# Exploring a nanobody interface with a PepSY-like protein

The target is a putative beta-lactamase-inhibitor-like PepSY-like domain-containing protein from Salegentibacter.

Target sequence: MKRLFITGLLVFFGLTFGHAQKSELPEMVSAYVSQLFPNEKIKTVKVDKGDNWETYEIKMSGGTELSFDQNNQPTEIKCKSRIPASALPLNIAGYVTKNHPNIKIVEYEMDEEGHEVELENGDELEFDPEGNFVEMD

Starting nanobody, numbered sequentially along the chain: EVQLVESGGGQVETGGSLRLSCQASGSVSLISMMAWFRQRPGKEREFVATIAASDSSTTYGSSVKGRFTISRDNAKSTVYLQMNSLKPEDTAVYYCYAWAAGRNSWGQGTQVTVSS

Here is the predicted structure of the unmutated complex.
Amino acid sequence: MKRLFITGLLVFFGLTFGHAQKSELPEMVSAYVSQLFPNEKIKTVKVDKGDNWETYEIKMSGGTELSFDQNNQPTEIKCKSRIPASALPLNIAGYVTKNHPNIKIVEYEMDEEGHEVELENGDELEFDPEGNFVEMD
Amino acid sequence: EVQLVESGGGQVETGGSLRLSCQASGSVSLISMMAWFRQRPGKEREFVATIAASDSSTTYGSSVKGRFTISRDNAKSTVYLQMNSLKPEDTAVYYCYAWAAGRNSWGQGTQVTVSS
Repeated sequence: MKRLFITGLLVFFGLTFGHAQKSELPEMVSAYVSQLFPNEKIKTVKVDKGDNWETYEIKMSGGTELSFDQNNQPTEIKCKSRIPASALPLNIAGYVTKNHPNIKIVEYEMDEEGHEVELENGDELEFDPEGNFVEMD
Repeated sequence: EVQLVESGGGQVETGGSLRLSCQASGSVSLISMMAWFRQRPGKEREFVATIAASDSSTTYGSSVKGRFTISRDNAKSTVYLQMNSLKPEDTAVYYCYAWAAGRNSWGQGTQVTVSS
């Protein structure tokens, strides 16, 4: 059975919002981002308090992109270099390290249907909401 | 579900120290990060410190950096907050918090009171 992750259509509603300044990020979010990607600086911040799922969107100077929900939890991380395993749930990080050693993680996404991890070789790993491995594409 | 139970709060004089503990139970394998927050009288909850589950890397809020230390026990699902050089402004309810795969988990809080 094929599990379909639907990439939502980006619809700009109320496009008069300018770029949010760094000070509009919760301190926890800005500290977390800086710790994970110490060689990049926050370049742009979008804040949409009406979007519970992508409340904060951050673009970094090195091309890393992050999204956070209204509870300050990361929902998406995309980067060109490497996502540290510390960004993932403990069991998912353990699975990737054990079964795919020495391959960098370049994308992590979480929603209500589960988790997706993309490796630098293009392999995509799917996990259920409890962090159990489901399949690789 | 992750359940969080704080302990170690109490009353201490300015300049004193306290150590808080937070024990996690339940689906602890879904935790990526644990944190301490605090709510001072009449204020909103504010960030104090974080610790990553996999490598124990830490971050701190600017008001506590250099005075507070977050740590964890690798053998237990327990996180600590060592609070030194306490000030009356540190009087608050301290909450343990965890990121657990989209399921926010807060403890019930523990009171810290710093007297002049």

All structures and binding effects described here are computed predictions, not measurements.

## Leu30Tyr and Asp55Ser

The first nanobody mutant has tyrosine in place of Leu30 in CDR1 and serine in place of Asp55 in CDR2. The leucine rests against target Glu130, while the aspartate grazes target Ser86.

The model predicts greatly impaired binding relative to the start, which remains the working design. No reliable pose emerges, so contacts cannot explain the loss.

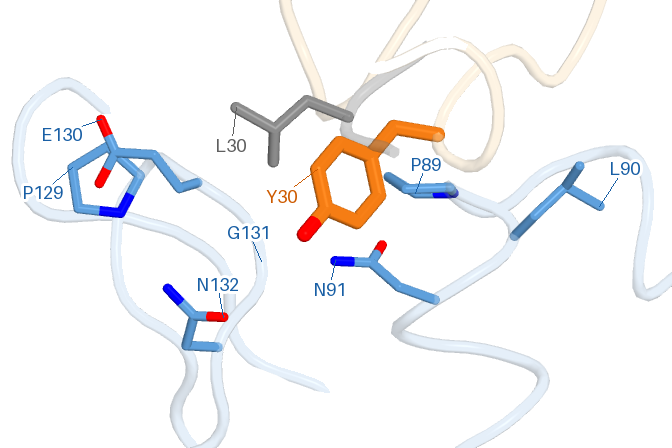
Tyrosine in place of Leu30 near target Pro89 and Glu130, with the old side chain gray, the new one orange and target residues blue. These views use one predicted model apiece and draw its polar contacts as dashes; the text goes by what most predictions agree on, which may be fewer bonds.

## Ser29Gly and Ser57Arg

Glycine goes in place of Ser29 (CDR1), whose backbone hydrogen-bonds to those of target Leu90 and Asn91. Arginine goes in place of Ser57 (CDR2), which bonds to target Gln35.

Incorporating both is predicted to leave affinity about the same, and neither is kept. Gly29 retains the backbone bonds, which need no side chain. Arg57 lies against target Gln35 and Leu36 and bonds to Ser86, but binder Ser54 loses its own bond there, perhaps an even trade.

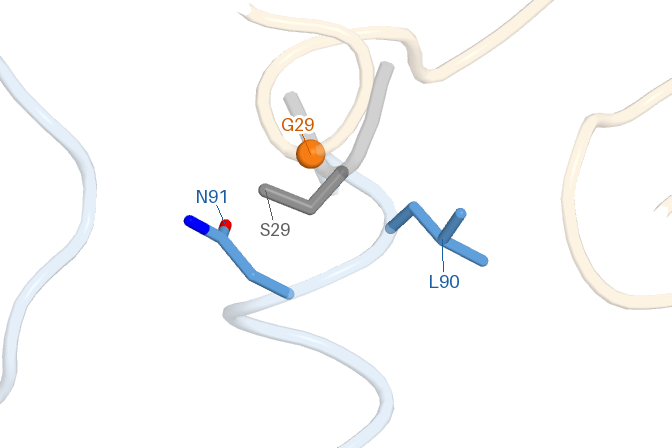
Glycine in place of Ser29, beside target Leu90 and Asn91.

## Ser54Thr and Asn104Leu

This mutant has threonine in place of Ser54 (CDR2), which hydrogen-bonds to the target's Ser86 backbone, and leucine in place of Asn104 (CDR3), which brushes target Asn71 and Gln73.

The modeled complex suggests that the pair tightens binding, and this becomes the working design. Thr54 trades the bond for packing, while Leu104 hardly engages. Binder Ser32 now meets target Leu88, and binder Met33 meets target Gln35 and Leu36. These gains may outweigh packing lost at target Met28 and Ala31.

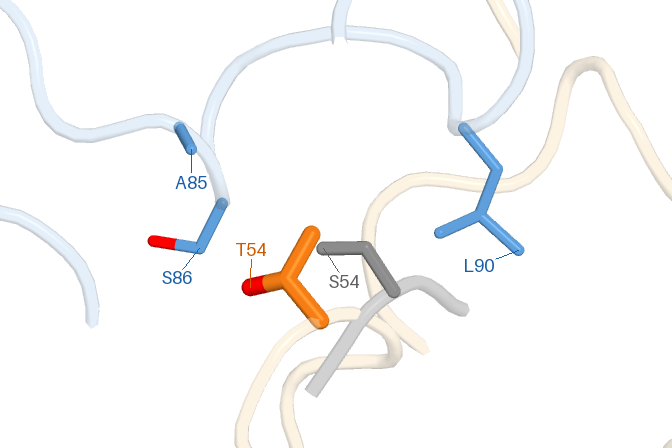
Threonine in place of Ser54, near target Ala85, Ser86 and Leu90.

## Ile31Leu, Ser32His and Tyr97Asp

Next come leucine in place of Ile31 and histidine in place of Ser32 in CDR1, with aspartate in place of Tyr97 in CDR3. On the target, the old residues respectively bond to the Leu90 backbone, touch Leu88, and contact Met28 and Gln73.

Model output for these swaps: severely impaired binding, so they are dropped. There is no dependable pose to inspect, though a carboxylate would plausibly suit the target's nonpolar Met28 poorly.

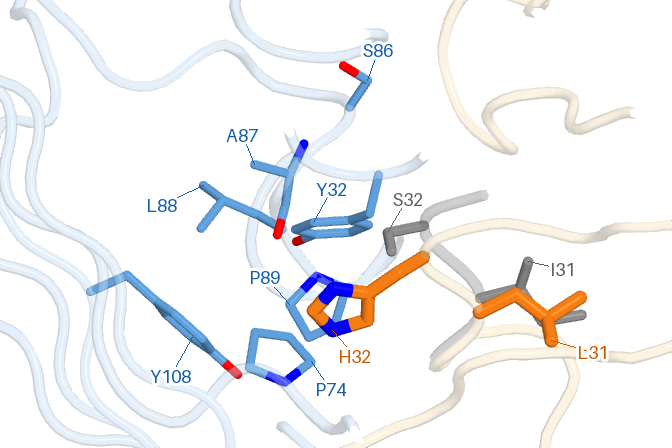
Histidine in place of Ser32 and leucine in place of Ile31, near target Leu88 and Pro89.

## Ser32Tyr, Tyr97Thr and Arg103Gly

The binder receives tyrosine in place of Ser32, threonine in place of Tyr97 and glycine in place of Arg103 (CDR3). Ser32 and Tyr97 lean on target Leu88 and Met28 respectively, while Arg103 forms a salt bridge with target Glu130.

Incorporating them is expected to reduce affinity sharply, and the working design stands. The new tyrosine reaches target Tyr32 and Ala87 through Pro89, but Thr97 scarcely meets Met28 and the salt bridge disappears. The added packing apparently cannot compensate.

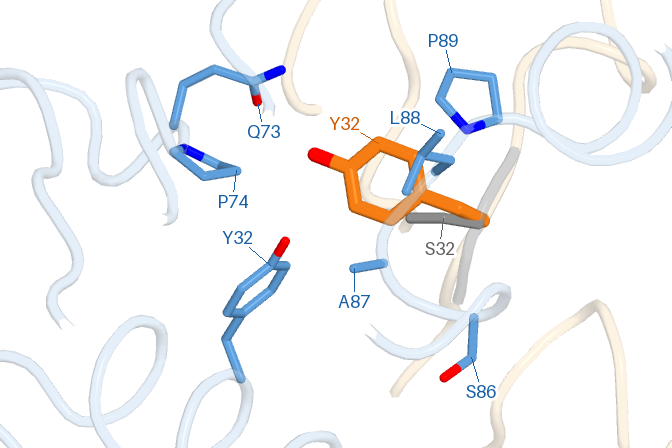
Tyrosine in place of binder Ser32, near target Tyr32, Leu88 and Pro89.

## Ser29Ala, Ile31Gly and Thr59Ile

Alanine in place of Ser29 and glycine in place of Ile31 alter two backbone partners of target Leu90. Isoleucine goes in place of Thr59 (CDR2), which hydrogen-bonds to target Gln35.

The modeled complex suggests much looser binding than the working design, so none is retained. The pose shifts, leaving Ala29 and Gly31 only faintly in contact. Ile59 touches target Ala31 and Gln35 but lacks a hydroxyl for bonding, and glycine may make CDR1 too flexible.

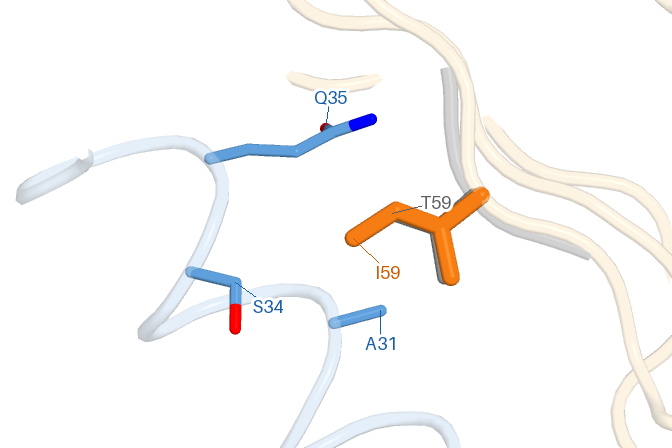
Isoleucine in place of Thr59 near target Ala31 and Gln35, with the old binder laid onto the new pose.

## Leu30Gly, Ser32Phe and Gly102Pro

Here glycine stands in place of Leu30, phenylalanine in place of Ser32 and proline in place of Gly102 (CDR3). In the working design, Leu30 covers target Pro89 and Glu130, Ser32 meets target Leu88, and Gly102 skims target Gln73.

The model returns greatly impaired binding, and the mutant is set aside. Phe32 nestles among target Pro74, Leu88 and Tyr108, and Pro102 reaches target Glu112 and Pro129. However, the leucine's packing is gone, and accommodating the new rings may strain the loops.

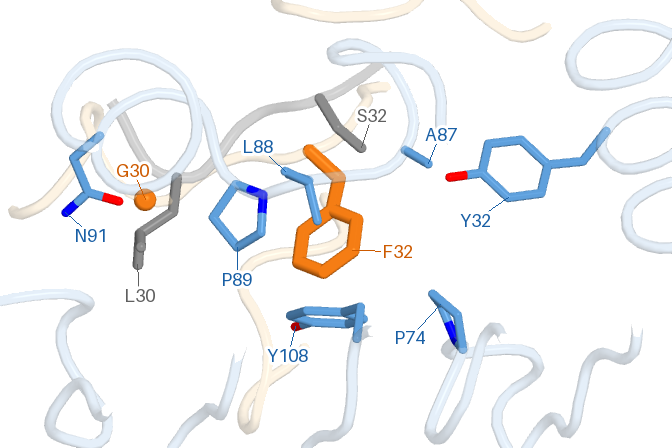
Phenylalanine in place of Ser32 and glycine in place of Leu30, near target Pro74, Pro89 and Tyr108.

## Leu30Lys, Met33His and Ser57His

This mutant carries lysine in place of Leu30 and histidine in place of both Met33 (CDR1) and Ser57. Leu30 contacts target Pro89 and Glu130. Met33 lies along the target helix bearing Tyr32, Gln35 and Leu36, which Ser57 only grazes.

Incorporating the three is predicted to cut affinity steeply, so they are discarded. The model cannot place the binder confidently, possibly because two hydrophobic contact residues have become polar.

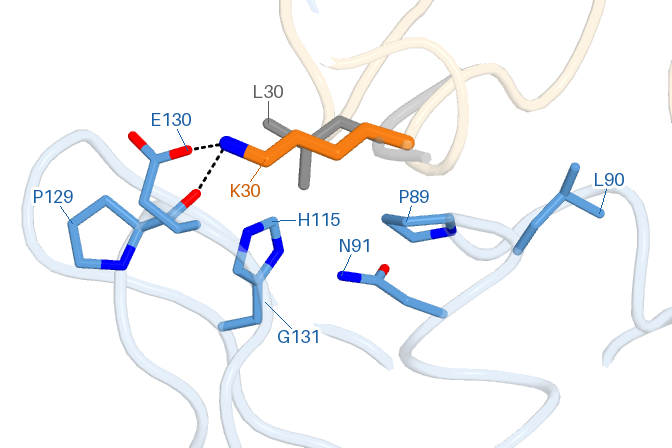
Lysine in place of Leu30, near target Pro89 and Glu130.

## Ser29Thr, Leu30Tyr and Ala52Leu

The swaps are threonine in place of Ser29, tyrosine in place of Leu30 and leucine in place of Ala52 (CDR2). Ser29 and Leu30 together engage target Pro89 through Asn91 and Glu130, while Ala52 just reaches target Ser86.

The modeled complex points to far looser binding, leaving the working design unchanged. Tyr30 settles on target Asn91, Leu52 meets target Gln35, and CDR1 loses its backbone bonds to target Leu90. The extra bulk may unseat that loop.

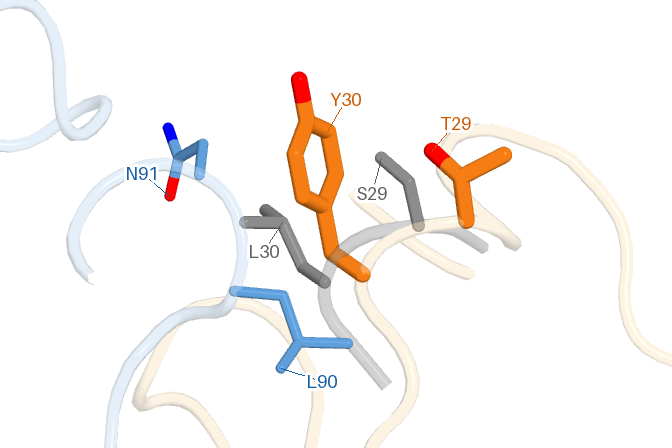
Tyrosine in place of Leu30 and threonine in place of Ser29 near target Leu90 and Asn91, with the old binder laid onto the new pose.

## Ile31Val and Leu104Met

Valine goes in place of Ile31, a backbone partner of target Leu90, and methionine in place of Leu104, which lightly touches target Gln73.

Model output for the pair: severely impaired binding, and neither is carried forward. No trustworthy pose is available, and the old contacts do not explain why such conservative swaps cost so much.

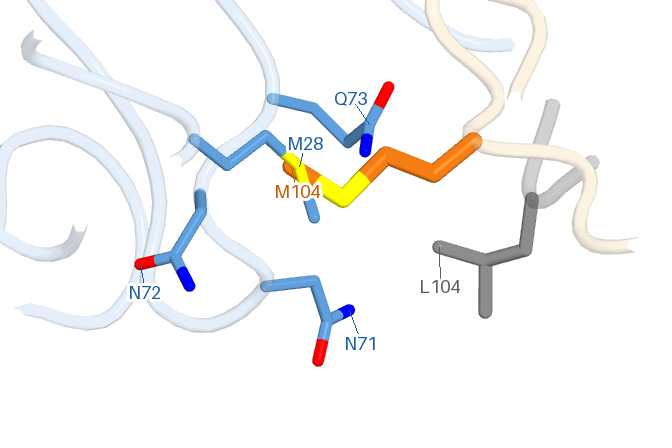
Methionine in place of Leu104 near target Met28 and Gln73, with the mutant laid onto the earlier design's pose.

## Ser32Gln, Gly102Pro and Leu104Lys

The binder takes glutamine in place of Ser32, proline in place of Gly102 and lysine in place of Leu104. The serine rests on target Leu88, and the other two only brush target Gln73.

Incorporating these is expected to lower affinity greatly, so the working design stays. Gln32 bonds to the target's Ala87 backbone, Pro102 bonds to target Gln73, and Lys104 meets target Asn71. Binder Met33, however, leaves target Tyr32, Gln35 and Leu36 for Met28, which may cost more than the new bonds return.

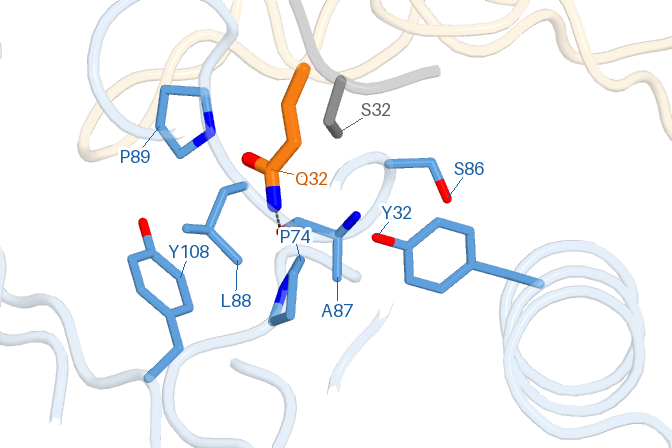
Glutamine in place of Ser32, beside target Ala87, Leu88 and Pro89.

## Leu30Gly, Ser32Trp and Arg103Met

This mutant combines glycine in place of Leu30, tryptophan in place of Ser32 and methionine in place of Arg103. The leucine and arginine both engage target Glu130, and the serine touches target Leu88.

The modeled complex suggests much weaker binding, and the swaps are dropped. In a shifted pose, Trp32 spreads over target Pro74, Leu88 and Pro89. Losing both the packing and the salt bridge at target Glu130 probably contributes to the decline.

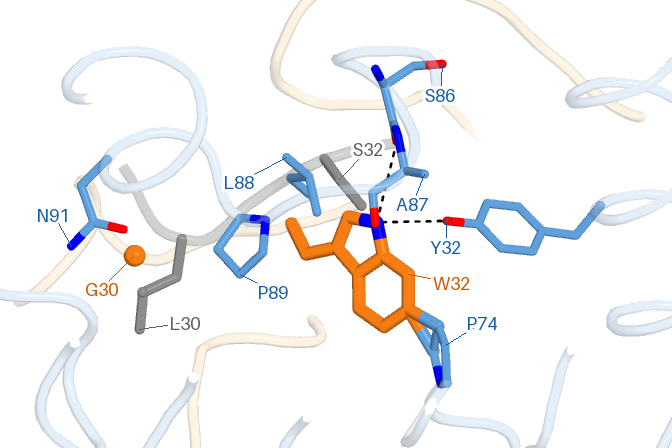
Tryptophan in place of Ser32 and glycine in place of Leu30, near target Pro74, Leu88 and Pro89.

## Ser32Arg and Thr50Arg

Arginine goes in place of both Ser32, which contacts target Leu88, and Thr50 (CDR2), which sits against target Gln35 and hydrogen-bonds to it.

The model predicts greatly impaired binding, so neither stays. It finds no convincing pose, perhaps because long, charged side chains fit poorly where small ones face uncharged partners.

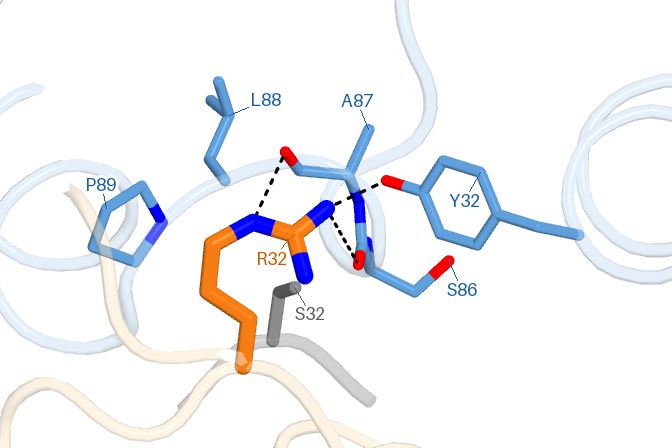
Arginine in place of binder Ser32, near target Tyr32 and Leu88.

## Met33Asn and Tyr97Asn

Asparagine stands in place of Met33, which touches target Tyr32, Gln35 and Leu36, and of Tyr97, which contacts target Met28 and Gln73.

Incorporating both is predicted to reduce affinity sharply, and the working design holds. Each asparagine bonds to target Gln35, but their positions no longer cover target Tyr32 and Met28, and binder Arg103 loses its salt bridge. Hydrogen bonds seem a poor substitute for nonpolar packing on this helix.

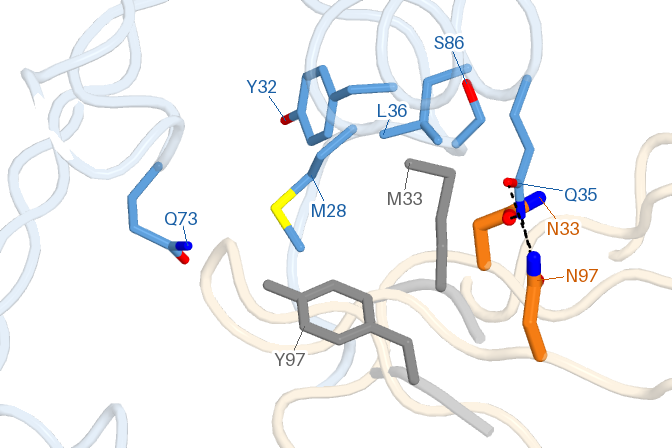
Asparagine in place of Met33 and Tyr97, near target Met28, Gln35 and Leu36.

## Ala53Ile, Thr54Ala and Leu104Asn

CDR2 receives isoleucine in place of Ala53 and alanine in place of Thr54, which touch target Leu90 and Ser86 respectively. Asparagine returns in place of Leu104, which grazes target Gln73.

The modeled complex suggests tighter binding, and this mutant becomes the working design. Ile53 offers target Leu90 a larger hydrophobic partner, Ala54 makes only light contact, and the backbones of Arg103 and Asn104 bond to target Gln73. Together these may outweigh the loss of binder Ser29's backbone bonds, though no single swap can take the credit.

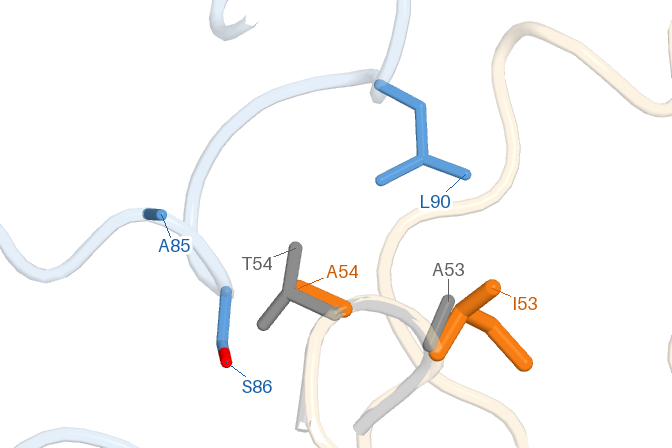
Alanine in place of Thr54 and isoleucine in place of Ala53, near target Ser86 and Leu90.

## Asp55Glu, Thr59Asp and Arg103Tyr

The swaps are glutamate in place of Asp55, aspartate in place of Thr59 and tyrosine in place of Arg103. On the target, the old residues respectively skim Ser86, bond to Gln35 and pair with Glu130.

Model output for this set: impaired binding, so it is not adopted. Glu55 stays peripheral, Asp59 keeps only a backbone bond to target Gln35, and Tyr103 hydrogen-bonds to target Glu130. Giving up the charge pair is one likely cost.

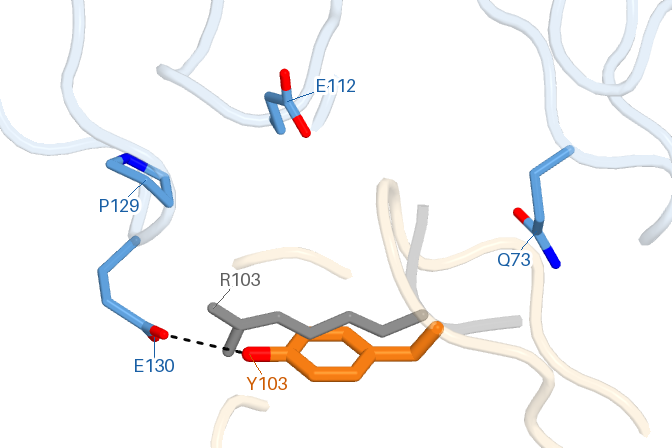
Tyrosine in place of Arg103, near target Gln73 and Glu130.

## Met33Phe and Gly102Asn

Phenylalanine goes in place of Met33, which rests on target Tyr32, Gln35 and Leu36. Asparagine goes in place of Gly102, which brushes target Gln73, Asp111 and Glu112.

Incorporating them is expected to reduce affinity greatly, and both are dropped. Without a reliable pose the cause is uncertain, though a rigid ring may not fit where flexible methionine does.

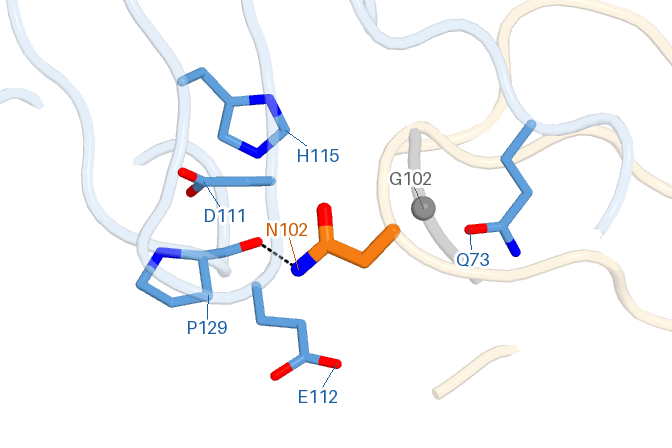
Asparagine in place of Gly102, near target Gln73, Asp111 and Glu112.

## What this target wants from a binder

The best design overall is: EVQLVESGGGQVETGGSLRLSCQASGSVSLISMMAWFRQRPGKEREFVATIAIADSSTTYGSSVKGRFTISRDNAKSTVYLQMNSLKPEDTAVYYCYAWAAGRNSWGQGTQVTVSS

It is predicted to bind better than the start, and its net changes are isoleucine in place of Ala53 and alanine in place of Ser54.

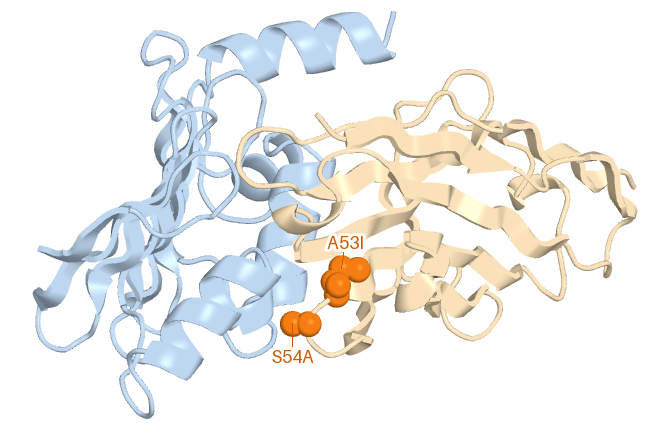
The final complex, with the target pale blue, the binder pale orange and side chains that differ from the start as orange spheres.

The predictions favor hydrophobic and aromatic cover for the target helix from Glu27 to Leu36, supplied by binder Met33, Tyr97 and Trp99 and framework residues Phe37, Phe47 and Trp106. They also favor aliphatic side chains at binder positions 30 and 53, against target Pro89 and Leu90.

For polar contacts, they favor small hydroxyl-bearing residues (binder Thr50, Ser57 and Thr59) around target Gln35, CDR3 backbone bonds to target Gln73, and a positive Arg103 opposite target Glu130.

On the binder, they argue against enlarging Ser32, replacing Leu30, Ile31, Met33 or Gly102, and putting small polar residues in place of Tyr97. These swaps always come with others, so each warning is an inference. Throughout, a new contact is best weighed against what the rest of the modeled interface gives up.